Interviewer: What surface does the binder cover?

Designer: A loop-rich face of a CoA pyrophosphatase from the Bacteroidota/Chlorobiota group, with hydrophobic patches among polar residues. The structures and outcomes here are all computed, with no binding measurements behind them.

Interviewer: The target sequence is MKNLASLITSRLNGPLPGPPAQFRMAPRSDEGVPDRNLPPDLARRSGVMLLLFDGITDPELVLTLRSNQLNQHSNQISLPGGRLERGEEIEDAALRETREEVGIDPSLITVLGFLTPLHVPVSGNIIHPVVGWLDHPPKLIPDHDEVAEAFTMPLNRLFDPTCLKQTRRNLHGTEYNIPYWDVHRIPLWGATAMILSEFCELVGDITP

The starting minibinder, our first lead, is MIRPLTPAERERFRRLLPRMEAALEAERRARANPDGDMNEDILLMFNQRPLNGVLAEAFPDVSDDIEENVAVLRAALAQ

A model of the two together, with the target as the first chain:
Amino acid sequence: MKNLASLITSRLNGPLPGPPAQFRMAPRSDEGVPDRNLPPDLARRSGVMLLLFDGITDPELVLTLRSNQLNQHSNQISLPGGRLERGEEIEDAALRETREEVGIDPSLITVLGFLTPLHVPVSGNIIHPVVGWLDHPPKLIPDHDEVAEAFTMPLNRLFDPTCLKQTRRNLHGTEYNIPYWDVHRIPLWGATAMILSEFCELVGDITP
Amino acid sequence: MIRPLTPAERERFRRLLPRMEAALEAERRARANPDGDMNEDILLMFNQRPLNGVLAEAFPDVSDDIEENVAVLRAALAQ
């Protein structure tokens, strides 16, 4: 029997759903145009870790709630991750940040592959998602300077339609809908939700 | 050389310009703050899309670059 990690690896080696899947969880207005891509050498690059493991009954993923220190950041659910250091590869940045933020030893993580980079041209950022696997449930040790909370969540919550919600927001005279997952006291939306949307489309038929 | 606007386009674009200028200013602030909030940047990005789209109806060759598009819009209105 193939385990879930092997099935996910196989899917990551095939065609990715790409930006259309990412944009299913993007804020929406009545109009849209294609986004520009950033050249990698002109962008600040970040690596984030979509880290999965077998829970007691279902696969689970590791998430953080960012600290709202000095009011510099909103409380937001995020994947462990951060900017690349000089000379660092994407995979190594995601692994390093996972250790720093939630205390997981990188040697325990099997990298299964990569999702489509998420381009954020307005701020000059590209977020590179790395998909990883743990053979055993992790013990999370959050770095309280960076995260208020480290937690795990069953993957199947992202496929439960009762968890998918919409809210409305007006920004500079334009009203748009923000899709989010209602899976925590803080809504799961924005860049993290867009990344997870692609993952869910990639693996939706092989998870319960 | 930018083609002349119709009267309907001119009125629409006159209302559009200050919104596009505000979006450009917000982008400049976001780029100047490398430690900014990524979800605010996502909202800003999707605020730009409908603005650029209105301009593209008249000038289908414009990009999705808000700074370039503000320049195109200013030039068109200046005629």

What about alanine in place of binder Arg31, leucine in place of Asp37 and phenylalanine in place of Leu43?

Designer: Arg31 hydrogen-bonds to the target's Pro121 and Val122 backbone, Asp37 to its Gln76, and Leu43 nestles against its Pro27, Leu171, Tyr176, Ile178 and Trp189. The variant ranks far worse. No reliable pose emerges; lost hydrogen bonds or crowding could be responsible.

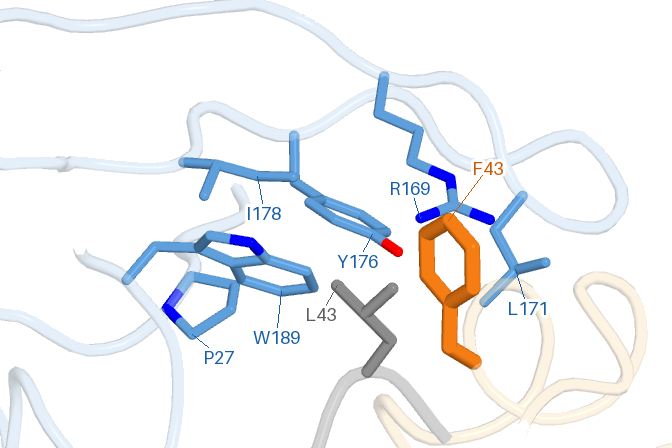
Phenylalanine in place of Leu43 near target Tyr176 and Trp189, overlaid on the lead's pose, with old side chain gray, new orange and target blue. The close-ups each come from a single predicted structure, whose polar contacts are dashed; the text goes by what most predictions agree on, which may be fewer bonds.

Interviewer: And glutamate in place of Pro34, with tyrosine in place of Leu44, Met45 and Arg49?

Designer: Pro34's backbone bonds to target Arg83, Leu44 grazes target Val122, Met45 rests on it, and Arg49 pairs with target Asp35. The calculation strongly disfavors this. Its placement is uncertain, and three new rings may be too bulky.

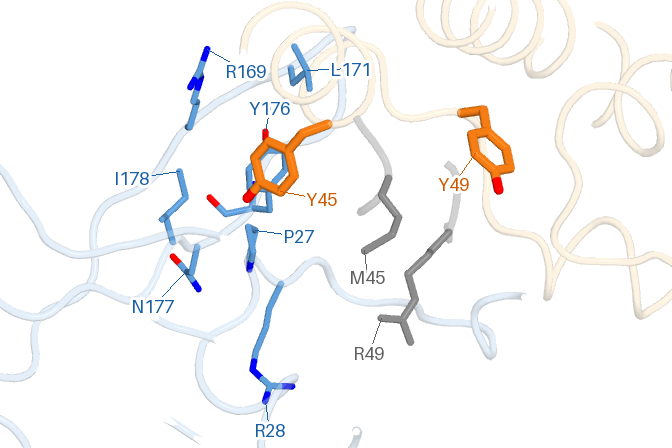
Tyrosines in place of Arg49 and Met45, overlaid on the lead's pose, with target Pro27 and Tyr176.

Interviewer: Tryptophan in place of Pro34, lysine in place of Leu43, isoleucine in place of Arg49 and aspartate in place of Ile66?

Designer: The first three make the contacts just described; Ile66 has no steady partner. Predicted affinity is much lower, with no dependable pose. Burying lysine's charge is one plausible cost.

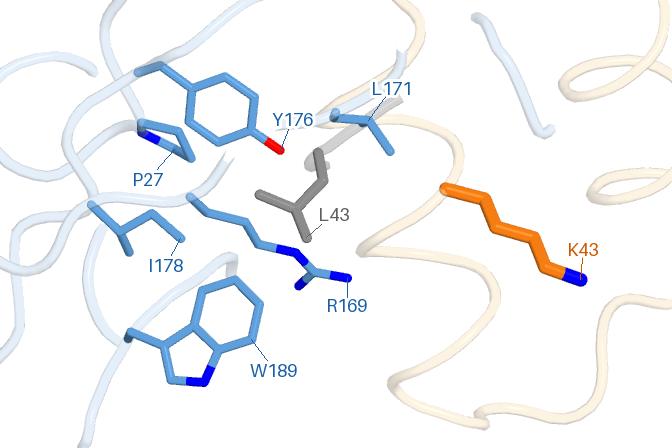
Lysine in place of Leu43, overlaid on the lead's pose, near target Leu171 and Trp189.

Interviewer: Arginine in place of Ala26, threonine in place of Met45 and glutamate in place of Asn47?

Designer: Ala26 is free of the target, Met45 meets its Val122, and Asn47 brushes its Thr174. The ranking is essentially unchanged, so the lead stays. Arg26 reaches target His172 and Thr45 target Pro121, perhaps offsetting packing lost at target Ser123 and Asn125.

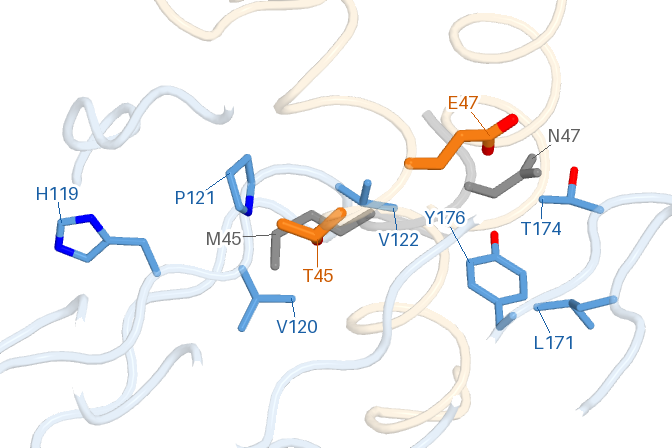
Threonine in place of Met45 and glutamate in place of Asn47, with target Pro121 and Thr174.

Interviewer: Valine in place of both Phe46 and Pro50, with glutamate in place of Asn47?

Designer: Phe46 lies against target Phe23, Ala26, Pro27 and Met194, Pro50 against target Glu31, and Asn47 skims target Thr174. This ranks far better and becomes the current lead. Val46 meets target Pro27, Pro34 and Tyr176, Glu47 hydrogen-bonds to target His172, and Val50 keeps proline's contact. A smaller side chain and a helix without proline may seat better, though no swap is isolated.

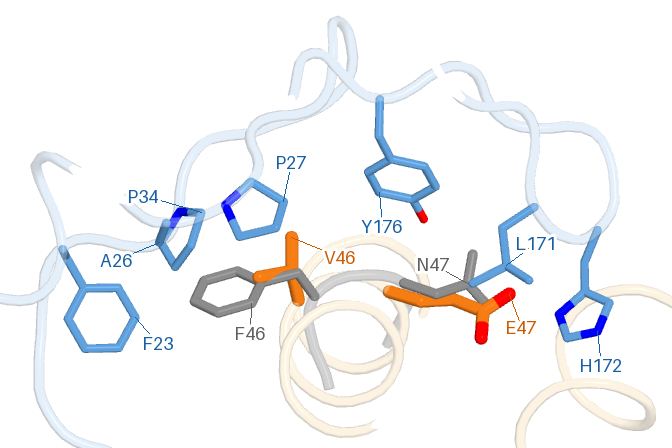
Valine in place of Phe46 and glutamate in place of Asn47, with target Pro27, His172 and Tyr176.

Interviewer: Tryptophan in place of Glu27, aspartate in place of Pro34, asparagine in place of Asp37 and valine in place of Leu44?

Designer: In the current lead, Glu27 and Leu44 touch target Val122, Pro34 touches target Arg44, and Asp37 bonds to target Ser74. Predicted affinity is lower. Asp34 pairs with target Arg83 and Asn37 bonds to target Gln76, but binder Arg31 loses its hydrogen bonds to the target backbone, which may matter more.

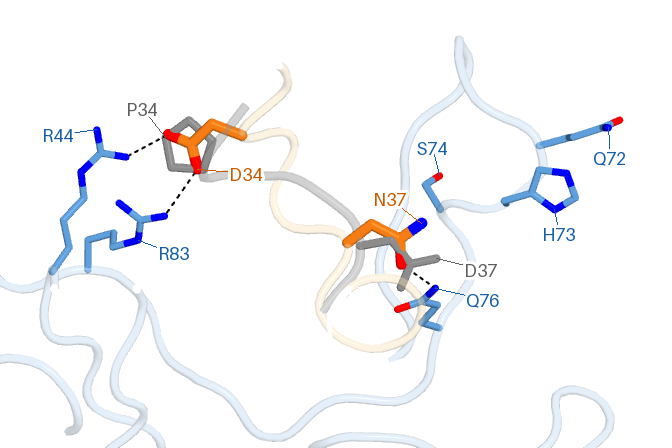
Asparagine in place of Asp37 and aspartate in place of Pro34, with target Gln76 and Arg83.

Interviewer: Histidine in place of Asn39, lysine in place of Ile42 and tyrosine in place of Glu47?

Designer: Asn39 bonds to target Gln76 and the Trp189 and Ala191 backbone. Ile42 sits among target Pro27, Val120 and Met194, and Glu47 bonds to target His172. The variant is heavily disfavored, with no settled pose. Lysine probably suits that greasy pocket poorly.

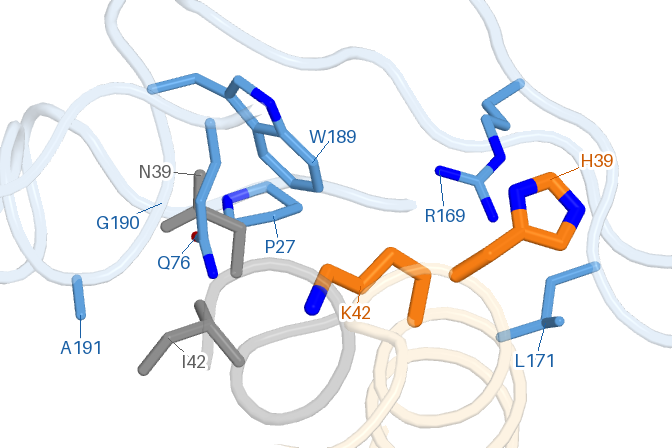
Histidine in place of Asn39 and lysine in place of Ile42, overlaid on the lead's pose, with target Pro27 and Gln76.

Interviewer: Glycine in place of Ala23, serine in place of Asn39 and glutamate in place of Ile42?

Designer: Ala23 grazes target His172; the others occupy the sites just described. It ranks much worse and lacks a convincing pose. The pocket may reject either charge, although Asn39 changes both times too.

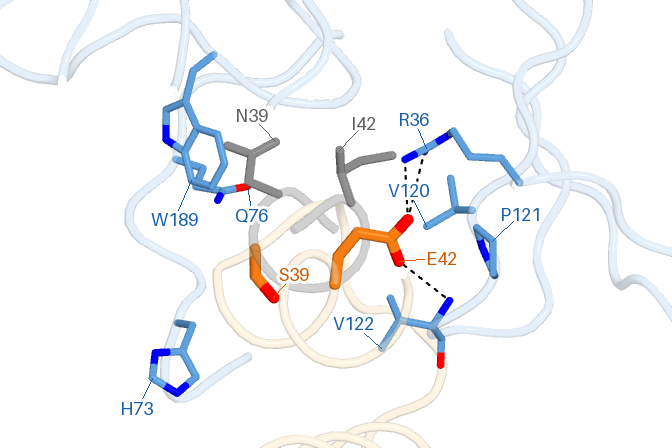
Glutamate in place of Ile42 and serine in place of Asn39, with target Gln76, Val120 and Trp189.

Interviewer: Asparagine in place of both Ala22 and Val50, with tryptophan in place of Glu27?

Designer: Those touch target His172, Glu31 and Val122, respectively. The calculation disfavors it. Asn22 and Trp27 keep their partners, while Asn50 only skims the target. Binder Arg31 loses its backbone bonds, as in the earlier Trp27 variant, so the ring may disturb it.

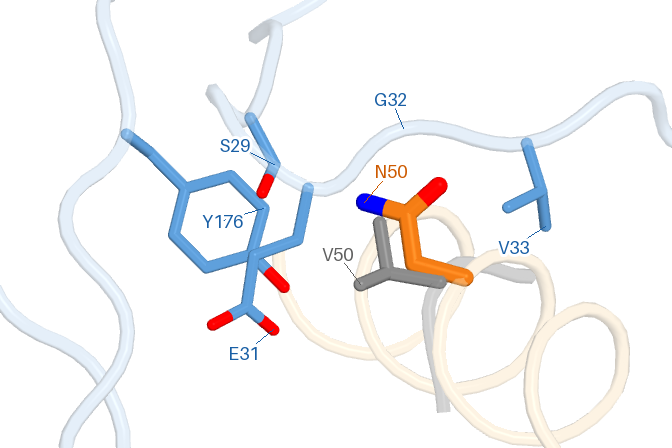
Asparagine in place of Val50, with target Ser29, Glu31 and Val33.

Interviewer: Glutamine in place of Arg19, valine in place of Ala30, histidine in place of Met38 and serine in place of Asn39?

Designer: Arg19 pairs with target Glu31, Ala30 touches target Ser123, Met38 covers target Val120 and Ile127, and Asn39 bonds to target Gln76. Predicted affinity is far lower. No trustworthy pose remains, possibly because polar and hydrophobic anchors go together.

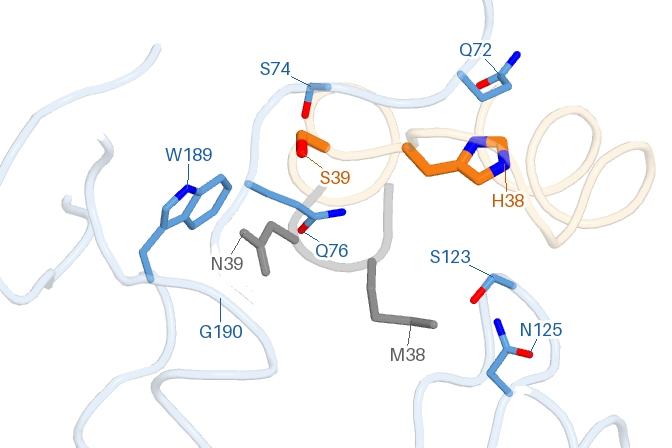
Serine in place of Asn39 and histidine in place of Met38, overlaid on the lead's pose, with target Gln76 and Asn125.

Interviewer: Phenylalanine in place of Glu27, tyrosine in place of Asn33, serine in place of Asp37 and tryptophan in place of Asp41?

Designer: Glu27 meets target Val122 and Asn33 brushes target Gln72; Asp37 and Asp41 bond to target Ser74 and Ser123. The ranking is far worse. Phe27 and Trp41 lean on Val122 and Tyr33 finds no partner. Both hydrogen bonds vanish, a likely cost.

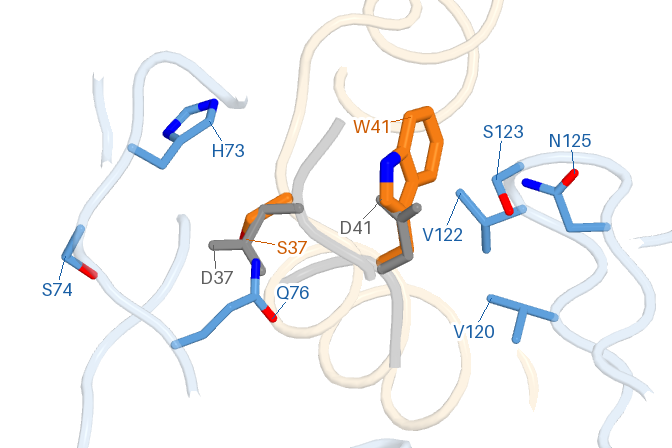
Tryptophan in place of Asp41 and serine in place of Asp37, with target Ser74 and Ser123.

Interviewer: Arginine in place of Ala26, asparagine in place of Asp41, methionine in place of Gln48 and phenylalanine in place of Asn52?

Designer: Ala26 grazes target His172, Asp41 bonds to target Ser123, Gln48 touches target Val122, and Asn52 has no partner. The calculation favors this variant, now the current lead. Asn41 keeps the bond and Arg26 makes no lasting contact. Met48 and Phe52 both reach target Leu38, and that added hydrophobic packing may explain the gain.

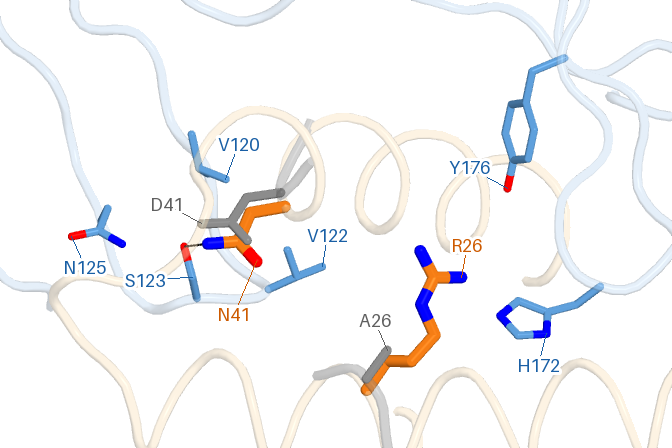
Asparagine in place of Asp41 and arginine in place of Ala26, with target Ser123 and His172.

Interviewer: Tyrosine in place of Glu27, leucine in place of Ile42 and threonine in place of Met45?

Designer: Glu27 touches target Val122, Ile42 fills its pocket, and Met45 spans target Phe23, Pro121 and Val122. It ranks worse. Tyr27 keeps its partner, but Leu42 loses target Val120 and Ala191, and Thr45 retains only Pro121, suggesting a looser fit.

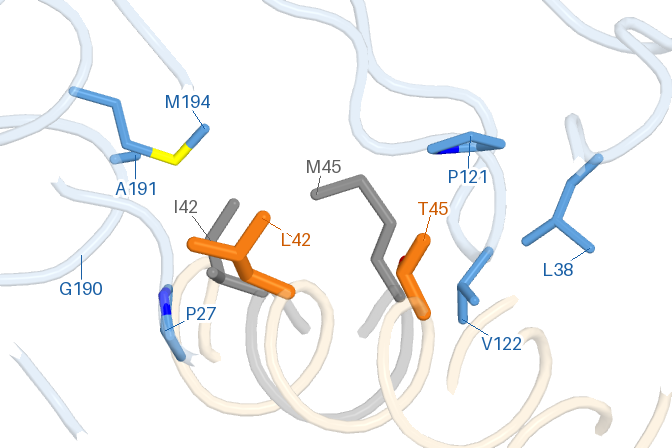
Leucine in place of Ile42 and threonine in place of Met45, with target Pro27, Pro121 and Met194.

Interviewer: Lysine in place of Arg31, histidine in place of Asp37, aspartate in place of Val54 and glutamine in place of Val62?

Designer: Arg31 bonds to target Asp41 and the Pro121 backbone, and Asp37 to target Gln76. Val54 brushes target Val33, and Val62 meets target Arg36. Predicted affinity is much lower, and the pose is unresolved. Lysine may not reproduce arginine's multiple bonds.

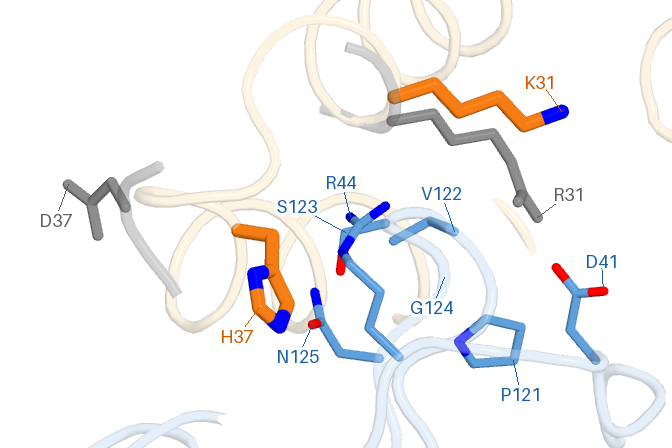
Lysine in place of Arg31 and histidine in place of Asp37, overlaid on the lead's pose, with target Asp41 and Pro121.

Interviewer: Phenylalanine in place of Met20, glycine in place of Pro34 and threonine in place of Met45?

Designer: Met20 is off the interface, Pro34 rests on target Arg44, and Met45 spans its patch. This is strongly disfavored. Phe20 touches nothing steadily, Gly34 only grazes the target, and Thr45 keeps just Pro121. Threonine appeared in a neutral variant earlier, so a floppier loop or the change at position 20 may contribute.

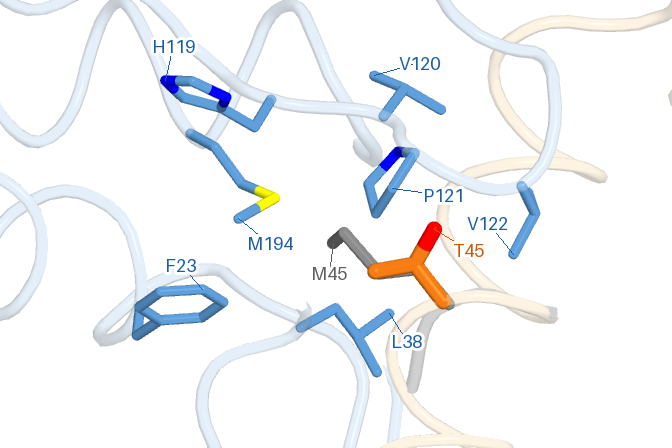
Threonine in place of Met45, with target Phe23, Pro121 and Val122.

Interviewer: Which design is best overall?

Designer: The lead carrying Arg26, Asn41, Val46, Glu47, Met48, Val50 and Phe52, which ranks far better than the start: MIRPLTPAERERFRRLLPRMEAALERERRARANPDGDMNENILLMVEMRVLFGVLAEAFPDVSDDIEENVAVLRAALAQ

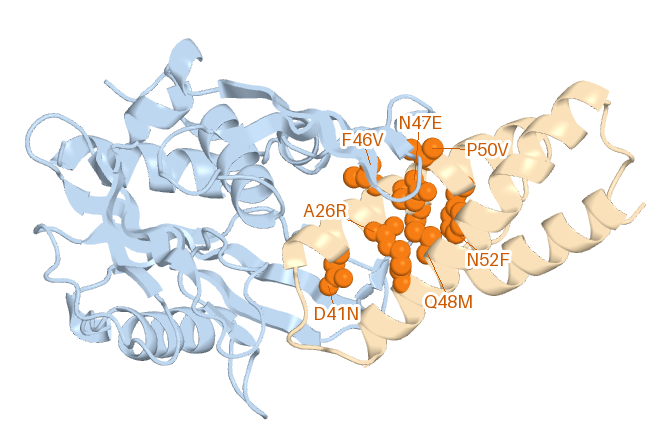
The final complex, target pale blue and binder pale orange, with side chains changed from the start as orange spheres.

Interviewer: What does this target want?

Designer: The predictions favor a hydrophobic face on the binder's second helix: Met38, Ile42, Leu43, Met45 and a compact Val46, covering target Pro27, Val120, Val122, Tyr176 and Trp189. Met48 and Phe52 extend it to target Leu38. Around it, they favor hydrogen-bonding side chains: binder Arg31 toward the target's Pro121 backbone, Asp37 and Asn39 toward its Gln76, and Asn41 toward its Ser123.

Swaps always came in groups, so individual effects remain inferences. Still, the predictions argue against charges at binder positions 42 and 43, aromatic rings at 27, and replacing Arg31, Pro34, Asp37 or Asn39.